# Nanobody design against 4-hydroxybenzoyl-CoA thioesterase

The target is 4-hydroxybenzoyl-CoA thioesterase from Betaproteobacteria.

Target sequence: MKPSRLEFVVDFADCDPARIVYYPRYFEWFDRATERLFRERGLAWPELWAQYRLAGFPIVDAAAKFLGPSRFGDHIIIESWIGEWRNKLFQVQHRVINADQTVVEGHELRVWALRDPVNPEGMKAGPIPMEIRARFEE

Starting nanobody, numbered sequentially rather than by an antibody scheme: EVQLVESGGGLVQPGGSLTLSCAASGFTSSINLTAWYRQAPGKKRELVAFIFSNGDAVYMDSVKGRFTISRDNAKNSVYLQMNSLRAEDTAVYYCAALLRGAYQLSWGQGTLVTVSS

This is the structural model for those sequences.
Amino acid sequence: MKPSRLEFVVDFADCDPARIVYYPRYFEWFDRATERLFRERGLAWPELWAQYRLAGFPIVDAAAKFLGPSRFGDHIIIESWIGEWRNKLFQVQHRVINADQTVVEGHELRVWALRDPVNPEGMKAGPIPMEIRARFEE
Amino acid sequence: EVQLVESGGGLVQPGGSLTLSCAASGFTSSINLTAWYRQAPGKKRELVAFIFSNGDAVYMDSVKGRFTISRDNAKNSVYLQMNSLRAEDTAVYYCAALLRGAYQLSWGQGTLVTVSS
């Protein structure tokens, strides 16, 4: 499976007073990277939500292993891919690269959540269509 | 912020039953879903089941048919009814909540379940 890449420079707003990335920022970046991963395969979220009547992809598990810091001004690459498909869930894997070294490894487990036809603010987990999974098999 | 407190853990024999409770306090109206996890000694934490605010529930294969997750909105509580317990269900059980707009889960402190003769 070919990883997607999200690239940017660490901004001052991403850091604590020691100019080191504040660790919860990585989880925000992983969410952006997951959106990028889908968009690069022609699965932009606004269209995907409308086509499949999705409420979204709520996160039901997330973890990261912090191997080294990143600092203000560093060039960051986040590589992301689908690690596992389940019936109603999928796992996204992330690798944060700084100066050609992996500094964070992360993952999240997300739900294929449909809009509840009875309660418009509710969600219902549903099976992931095979045509969606096929978009990631290159 | 949300704070979560688990209770109801203990020692039970194989084939027995136990009900775990997860009481939430703080900004509980922002909870999108509540989940139960468990961590056996020497193993990675694993997801057990979760429930959306509308009551829709999802179970992992290892517990499907034996465990039931439910919620009581009046008490801001989520329950895990565990039936037909096996030695392999021995673990510290954690509840966690995903708040609207959050990228990380809010965790409780855990409650120990021991299934042993």

All structures here are computed, so every effect on binding is a prediction rather than a measurement.

1. The first mutant combines N54Y and L105W. Binder Asn54, in CDR2, hydrogen-bonds to target Asp116 and the Met123 backbone and rests against Gly122; Leu105, in CDR3, grazes target Ile59 through Ala62. With these edits in place, predicted binding is far worse, and the start remains the running best. No reliable pose emerges to show what either larger side chain does.

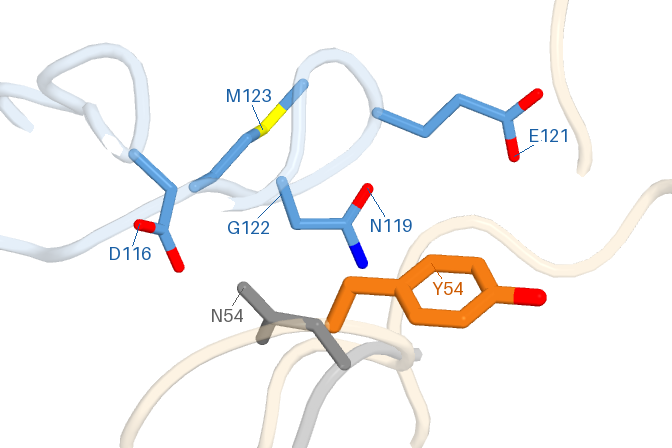
N54Y near target Asp116, Gly122 and Met123, with the old side chain gray, the new one orange and target residues blue. Each close-up shows one of several predicted models, with close polar atoms joined by dashes; the text goes by what most predictions agree on, which may be fewer bonds.

2. N54Y now comes with L105N, replacing the same hydrogen-bonding asparagine and lightly engaged leucine. The binder's modelled hold tightens, and this mutant becomes the running best. Tyr54 makes only a backbone-to-backbone hydrogen bond with target Met123, while Asn105 bonds to the backbone of target Val60 and Ala62. The first two mutants differ only at 105, suggesting that this strand accommodates a small amide more readily than a bulky indole.

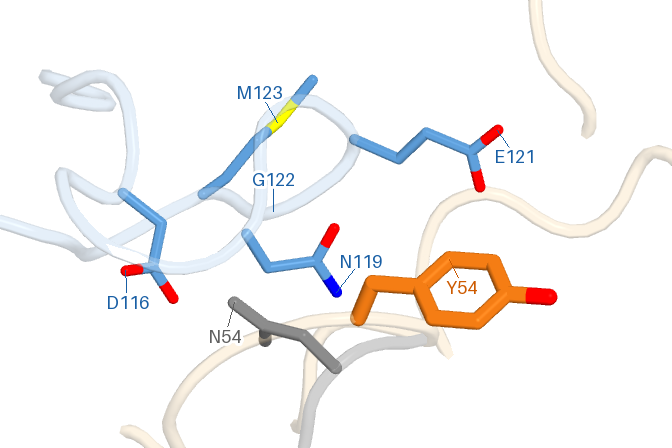
N54Y beside target Asp116, Glu121, Gly122 and Met123.

3. F52R and Y54L both alter CDR2, where Phe52 lies against target Pro58, Val111 and Met123, and Tyr54 bonds to that methionine's backbone. Relative to the running best, computed binding deteriorates sharply. The binder has no dependable placement; putting a charge among nonpolar side chains is a plausible cause, although Y54L may contribute.

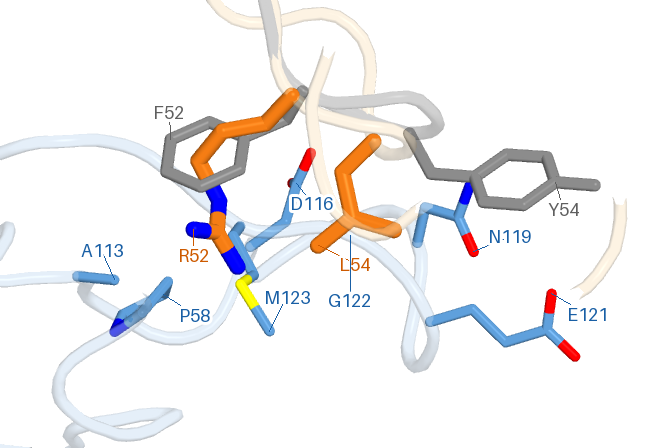
F52R and Y54L overlaid on the earlier pose, near target Pro58, Asp116 and Met123.

4. N32L changes a CDR1 residue that skims target Pro58 and Met123, and Y54N reverts the tyrosine bonded to the Met123 backbone. This mutant shows better predicted binding and becomes the running best, carrying N32L and L105N. In a shifted pose, Leu32 meets target Met123, and Asn54 bonds to Asp116 and the Met123 backbone. These gains apparently outweigh lost packing at target Pro58, Ile59 and Asp61, but neither edit can be credited alone.

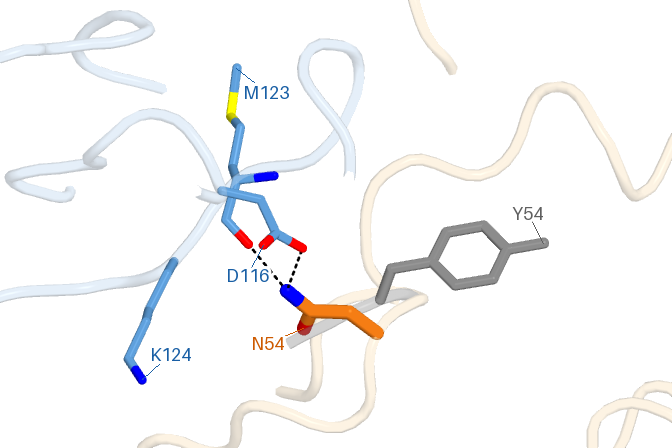
Y54N, with the old binder overlaid on the new pose, near target Asp116, Met123 and Lys124.

5. L32I reshapes the side chain on target Met123, and V58G removes a CDR2 side chain that brushes target Lys88 and Ala125. Following these edits, the binder is expected to bind far less tightly. No convincing complex forms. Since Val58 makes so little contact, glycine may act by loosening CDR2, though the isoleucine could also matter.

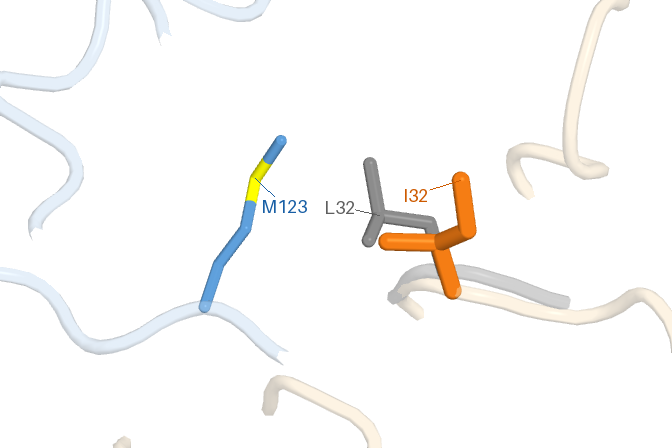
L32I overlaid on the earlier pose, beside target Met123.

6. F50M replaces the CDR2 ring covering target Val60, Leu89 and Val111; R100S shortens a CDR3 arginine that lies along target Glu121 and bonds to its backbone. With both in place, modelled binding is far worse. Met50 reaches only target Leu89, and Ser100 touches Gly122 and Met123. The pose shifts, giving binder Asp56 a salt bridge to target Lys88 but costing binder Asn54 its hydrogen bonds. The original pair may help hold CDR2 in register.

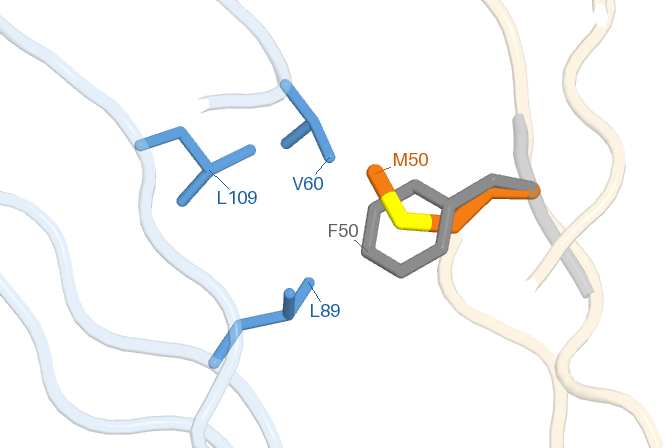
F50M, with the old binder overlaid on the new pose, near target Val60, Leu89 and Leu109.

7. F52Y and D56W enlarge two CDR2 residues. Phe52 contacts target Met123, Lys124 and Ala125, while Asp56 leans on that lysine and bonds to the Ala125 backbone. The predicted hold loosens greatly, leaving no trustworthy pose. Crowding or loss of the aspartate's hydrogen bond could be responsible.

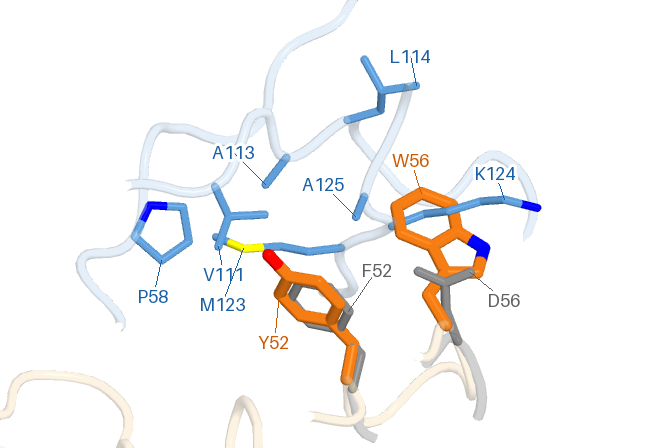
F52Y and D56W overlaid on the earlier pose, near target Met123, Lys124 and Ala125.

8. L33I, in CDR1, is paired with F52Y. Leu33 sits on target Val60, and Phe52 on target Met123 through Ala125. Against the running best, computed binding deteriorates severely, and the binder's placement is uncertain. Both Tyr52 mutants fare badly, suggesting that the added hydroxyl is poorly accommodated, but neither isolates it.

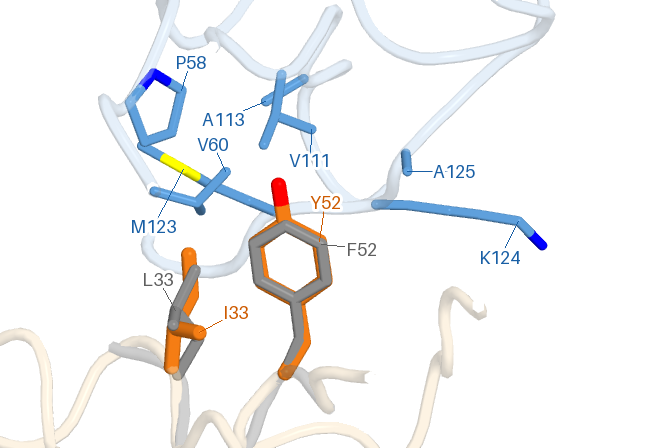
L33I and F52Y overlaid on the earlier pose, near target Val60, Val111 and Met123.

9. F50V shrinks the residue spanning target Val60, Leu89 and Val111, and R100K replaces the arginine bonded to the backbone of target Glu121. The mutant shows much poorer predicted binding, without a settled pose. Valine probably cannot cover the same hydrophobic patch, and lysine keeps arginine's charge but not its hydrogen-bonding geometry.

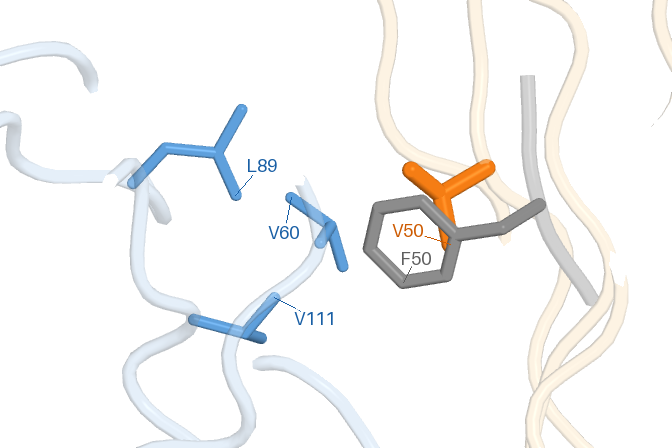
F50V beside target Val60, Leu89 and Val111.

10. F50Y adds a hydroxyl to the ring on that same patch, and D56M replaces the aspartate at target Lys124 and Ala125. After these edits, the binder is expected to bind about as tightly as the running best, which is retained. The pose, however, is different: Tyr50 bonds to target Glu35 and touches Pro46, while Met56 meets target Arg32 and Glu35. The tie therefore does not show that the original site tolerates either edit.

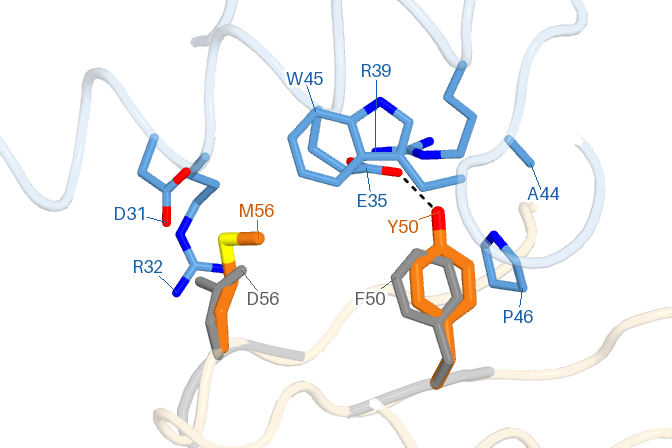
F50Y and D56M, with the old binder overlaid on the new pose, near target Arg32, Glu35 and Pro46.

11. F52I and D56V put branched aliphatic residues in place of the ring and carboxylate that engage target Met123 through Ala125. With these in place, computed binding is far worse. No clear pose results, perhaps because isoleucine lacks the ring's broad face and a valine side chain cannot hydrogen-bond to the target backbone.

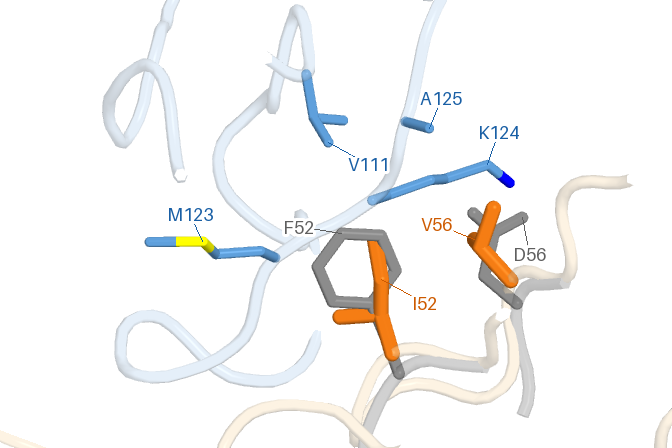
F52I and D56V overlaid on the earlier pose, near target Val111, Met123, Lys124 and Ala125.

12. V58A trims a residue only marginally touching target Lys88 and Ala125; A102G alters a CDR3 residue with no consistent target contact. The modelled hold loosens drastically, and no reliable arrangement appears. Contacts do not explain this; an effect on the binder's own loop shapes is possible.

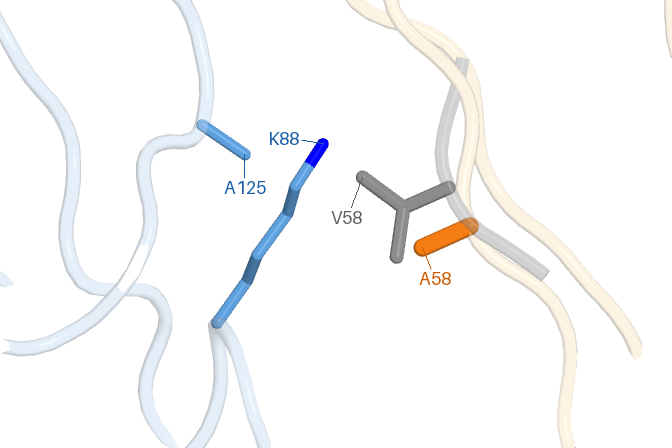
V58A beside target Lys88 and Ala125.

13. N54R and R100K replace the residues hydrogen-bonded to target Asp116 and the backbones of Met123 and Glu121. Relative to the running best, predicted binding deteriorates steeply, with no credible pose. Arginine may be too long to reproduce the asparagine's bonds. Yet Tyr54 is tolerated in mutant 2 without the bond to target Asp116, so the added charge or R100K may matter more.

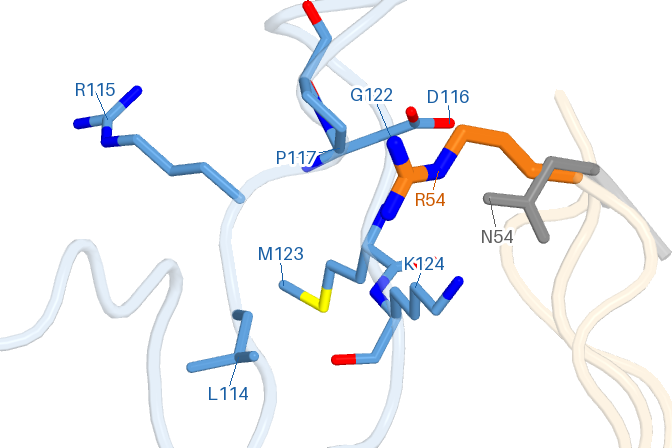
N54R overlaid on the earlier pose, near target Arg115, Asp116 and Met123.

14. L32I comes with L98K. Leu32 rests on target Met123, while Leu98, in CDR3, only brushes target Pro58 and Ile59 in the running best. This mutant shows poorer computed binding. Ile32 keeps the contact with target Met123 and Lys98 lies against Ile59, so lost contact is not the explanation; a charge beside nonpolar residues may be the cost.

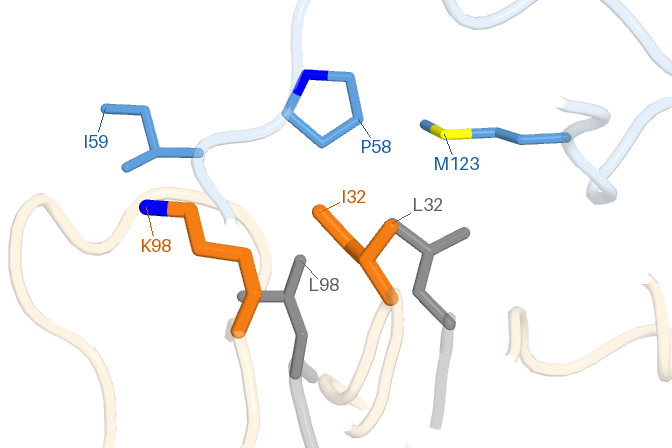
L32I and L98K near target Pro58, Ile59 and Met123.

15. T34M, in CDR1, accompanies the reversion N105L. Neither Thr34 nor, by this stage, Asn105 touches the target consistently. Following these edits, the binder is predicted to bind more tightly and becomes the running best. Leu105 settles on target Val60 as binder Leu47 leaves it; Phe52 gains target Pro58 and Val111, and Asn54 gains target Gly122. Met34 makes no lasting contact, so any contribution is probably indirect and cannot be separated from that of Leu105.

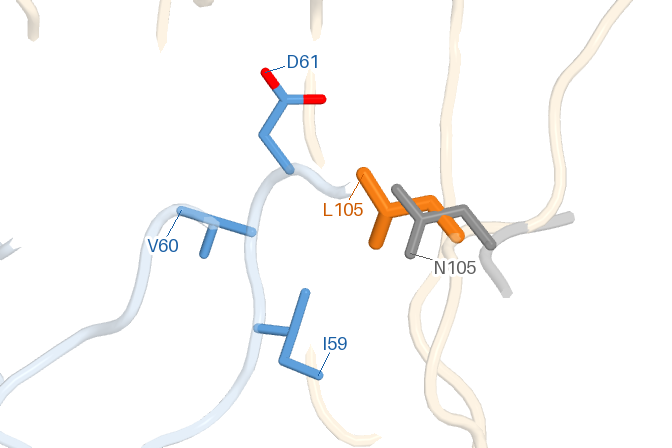
N105L, with the old binder overlaid on the new pose, near target Ile59, Val60 and Asp61.

16. F52L and L105A reduce two hydrophobic residues: Phe52 now spans target Pro58, Val111, Met123 and Ala125, and Leu105 touches target Val60. With both in place, modelled binding is far worse, and no pose is well defined. The smaller side chains probably leave these nonpolar surfaces poorly covered.

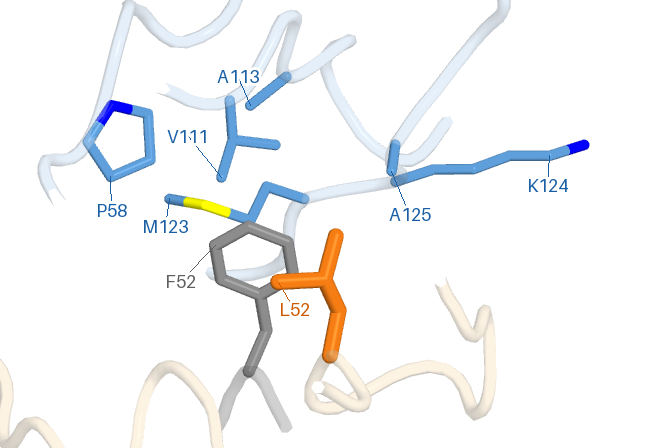
F52L among target Pro58, Val111, Met123 and Ala125.

17. L98F and L105Y put rings in place of the CDR3 leucines that cover target Pro58, Ile59 and Val60. The predicted hold loosens greatly. Tyr105 touches target Val60 and bonds to the Ile59 backbone, but Phe98 has no stable contact. Although binder Leu32 and Leu47 gain packing, Arg100 loses its salt bridge to target Glu121, Tyr103 leaves target Phe27, and Phe52 leaves target Pro58. The extra bulk may displace CDR3.

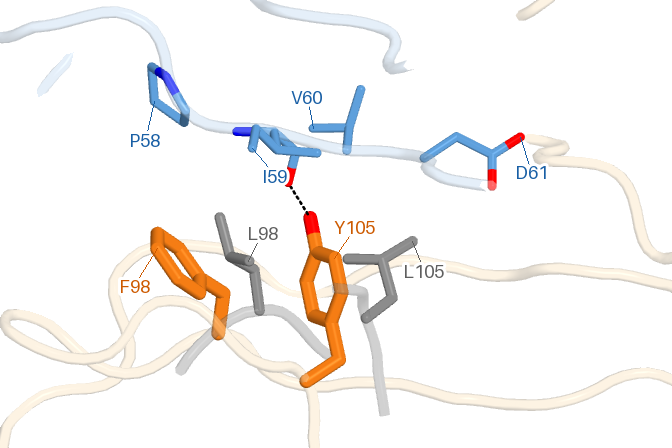
L98F and L105Y beside target Pro58, Ile59, Val60 and Asp61.

18. F50V and L105I change two residues that share target Val60, with Phe50 also reaching target Leu89 and Val111. Compared with the running best, computed binding deteriorates sharply, and the binder cannot be placed reliably. As in mutant 9, loss of the ring is a likely cause, though again a second edit is present.

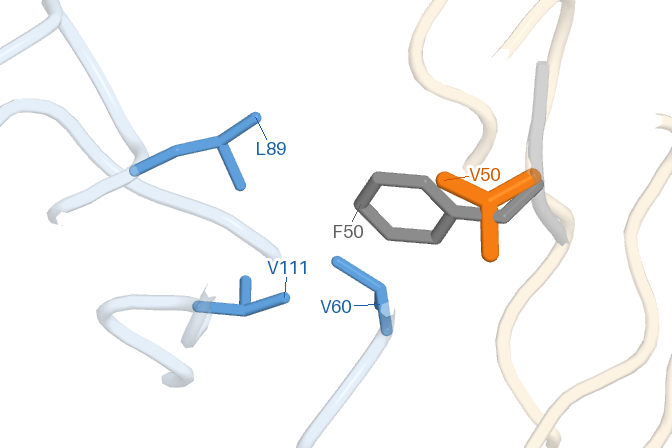
F50V overlaid on the earlier pose, near target Val60, Leu89 and Val111.

The best design overall is mutant 15, which differs from the start by N32L and T34M, positions 54 and 105 having reverted. Its predicted binding is far better than the start's, and its modelled interface is moderately confident. Neither changed residue is a steady contact in that structure, so they may help by shaping the binder.

Final sequence: EVQLVESGGGLVQPGGSLTLSCAASGFTSSILLMAWYRQAPGKKRELVAFIFSNGDAVYMDSVKGRFTISRDNAKNSVYLQMNSLRAEDTAVYYCAALLRGAYQLSWGQGTLVTVSS

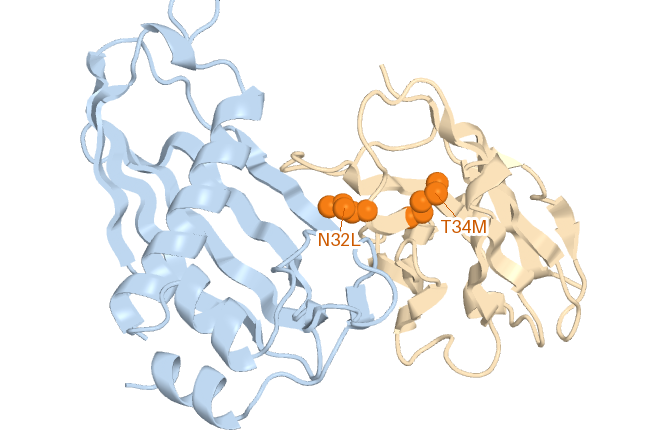
The final complex, with the target pale blue, the binder pale orange and the side chains from N32L and T34M as orange spheres.

The predictions favor a binder that covers the target's nonpolar patch of Pro58, Ile59, Val60, Leu89 and Val111. Phenylalanines at binder positions 50 and 52 supply broad faces, with leucines at 33, 98 and 105 around them. Position 105 also accepts asparagine in some backgrounds. Binder Tyr37 bonds to the target's Val60 backbone, while binder Tyr103 and Gln104 rest on the helix at target Phe27.

Along target Asp116 to Ala125, the predictions favor polar side chains that can reach the backbone: binder Ser53 for target Glu121, Asn54 for Met123 as well as the Asp116 side chain, and Asp56 for Ala125. Binder Arg100 adds a salt bridge to target Glu121, and Leu32 and Met34 are worth retaining in CDR1.

The clearest thing to avoid is tryptophan at binder position 105. The predictions also lean against replacing either phenylalanine, putting rings at 98 and 105 together, adding positive charge at 52, 54 or 98, and trimming Val58 or Arg100. These latter warnings come from paired edits, so they apply more firmly to the combinations than to any single residue.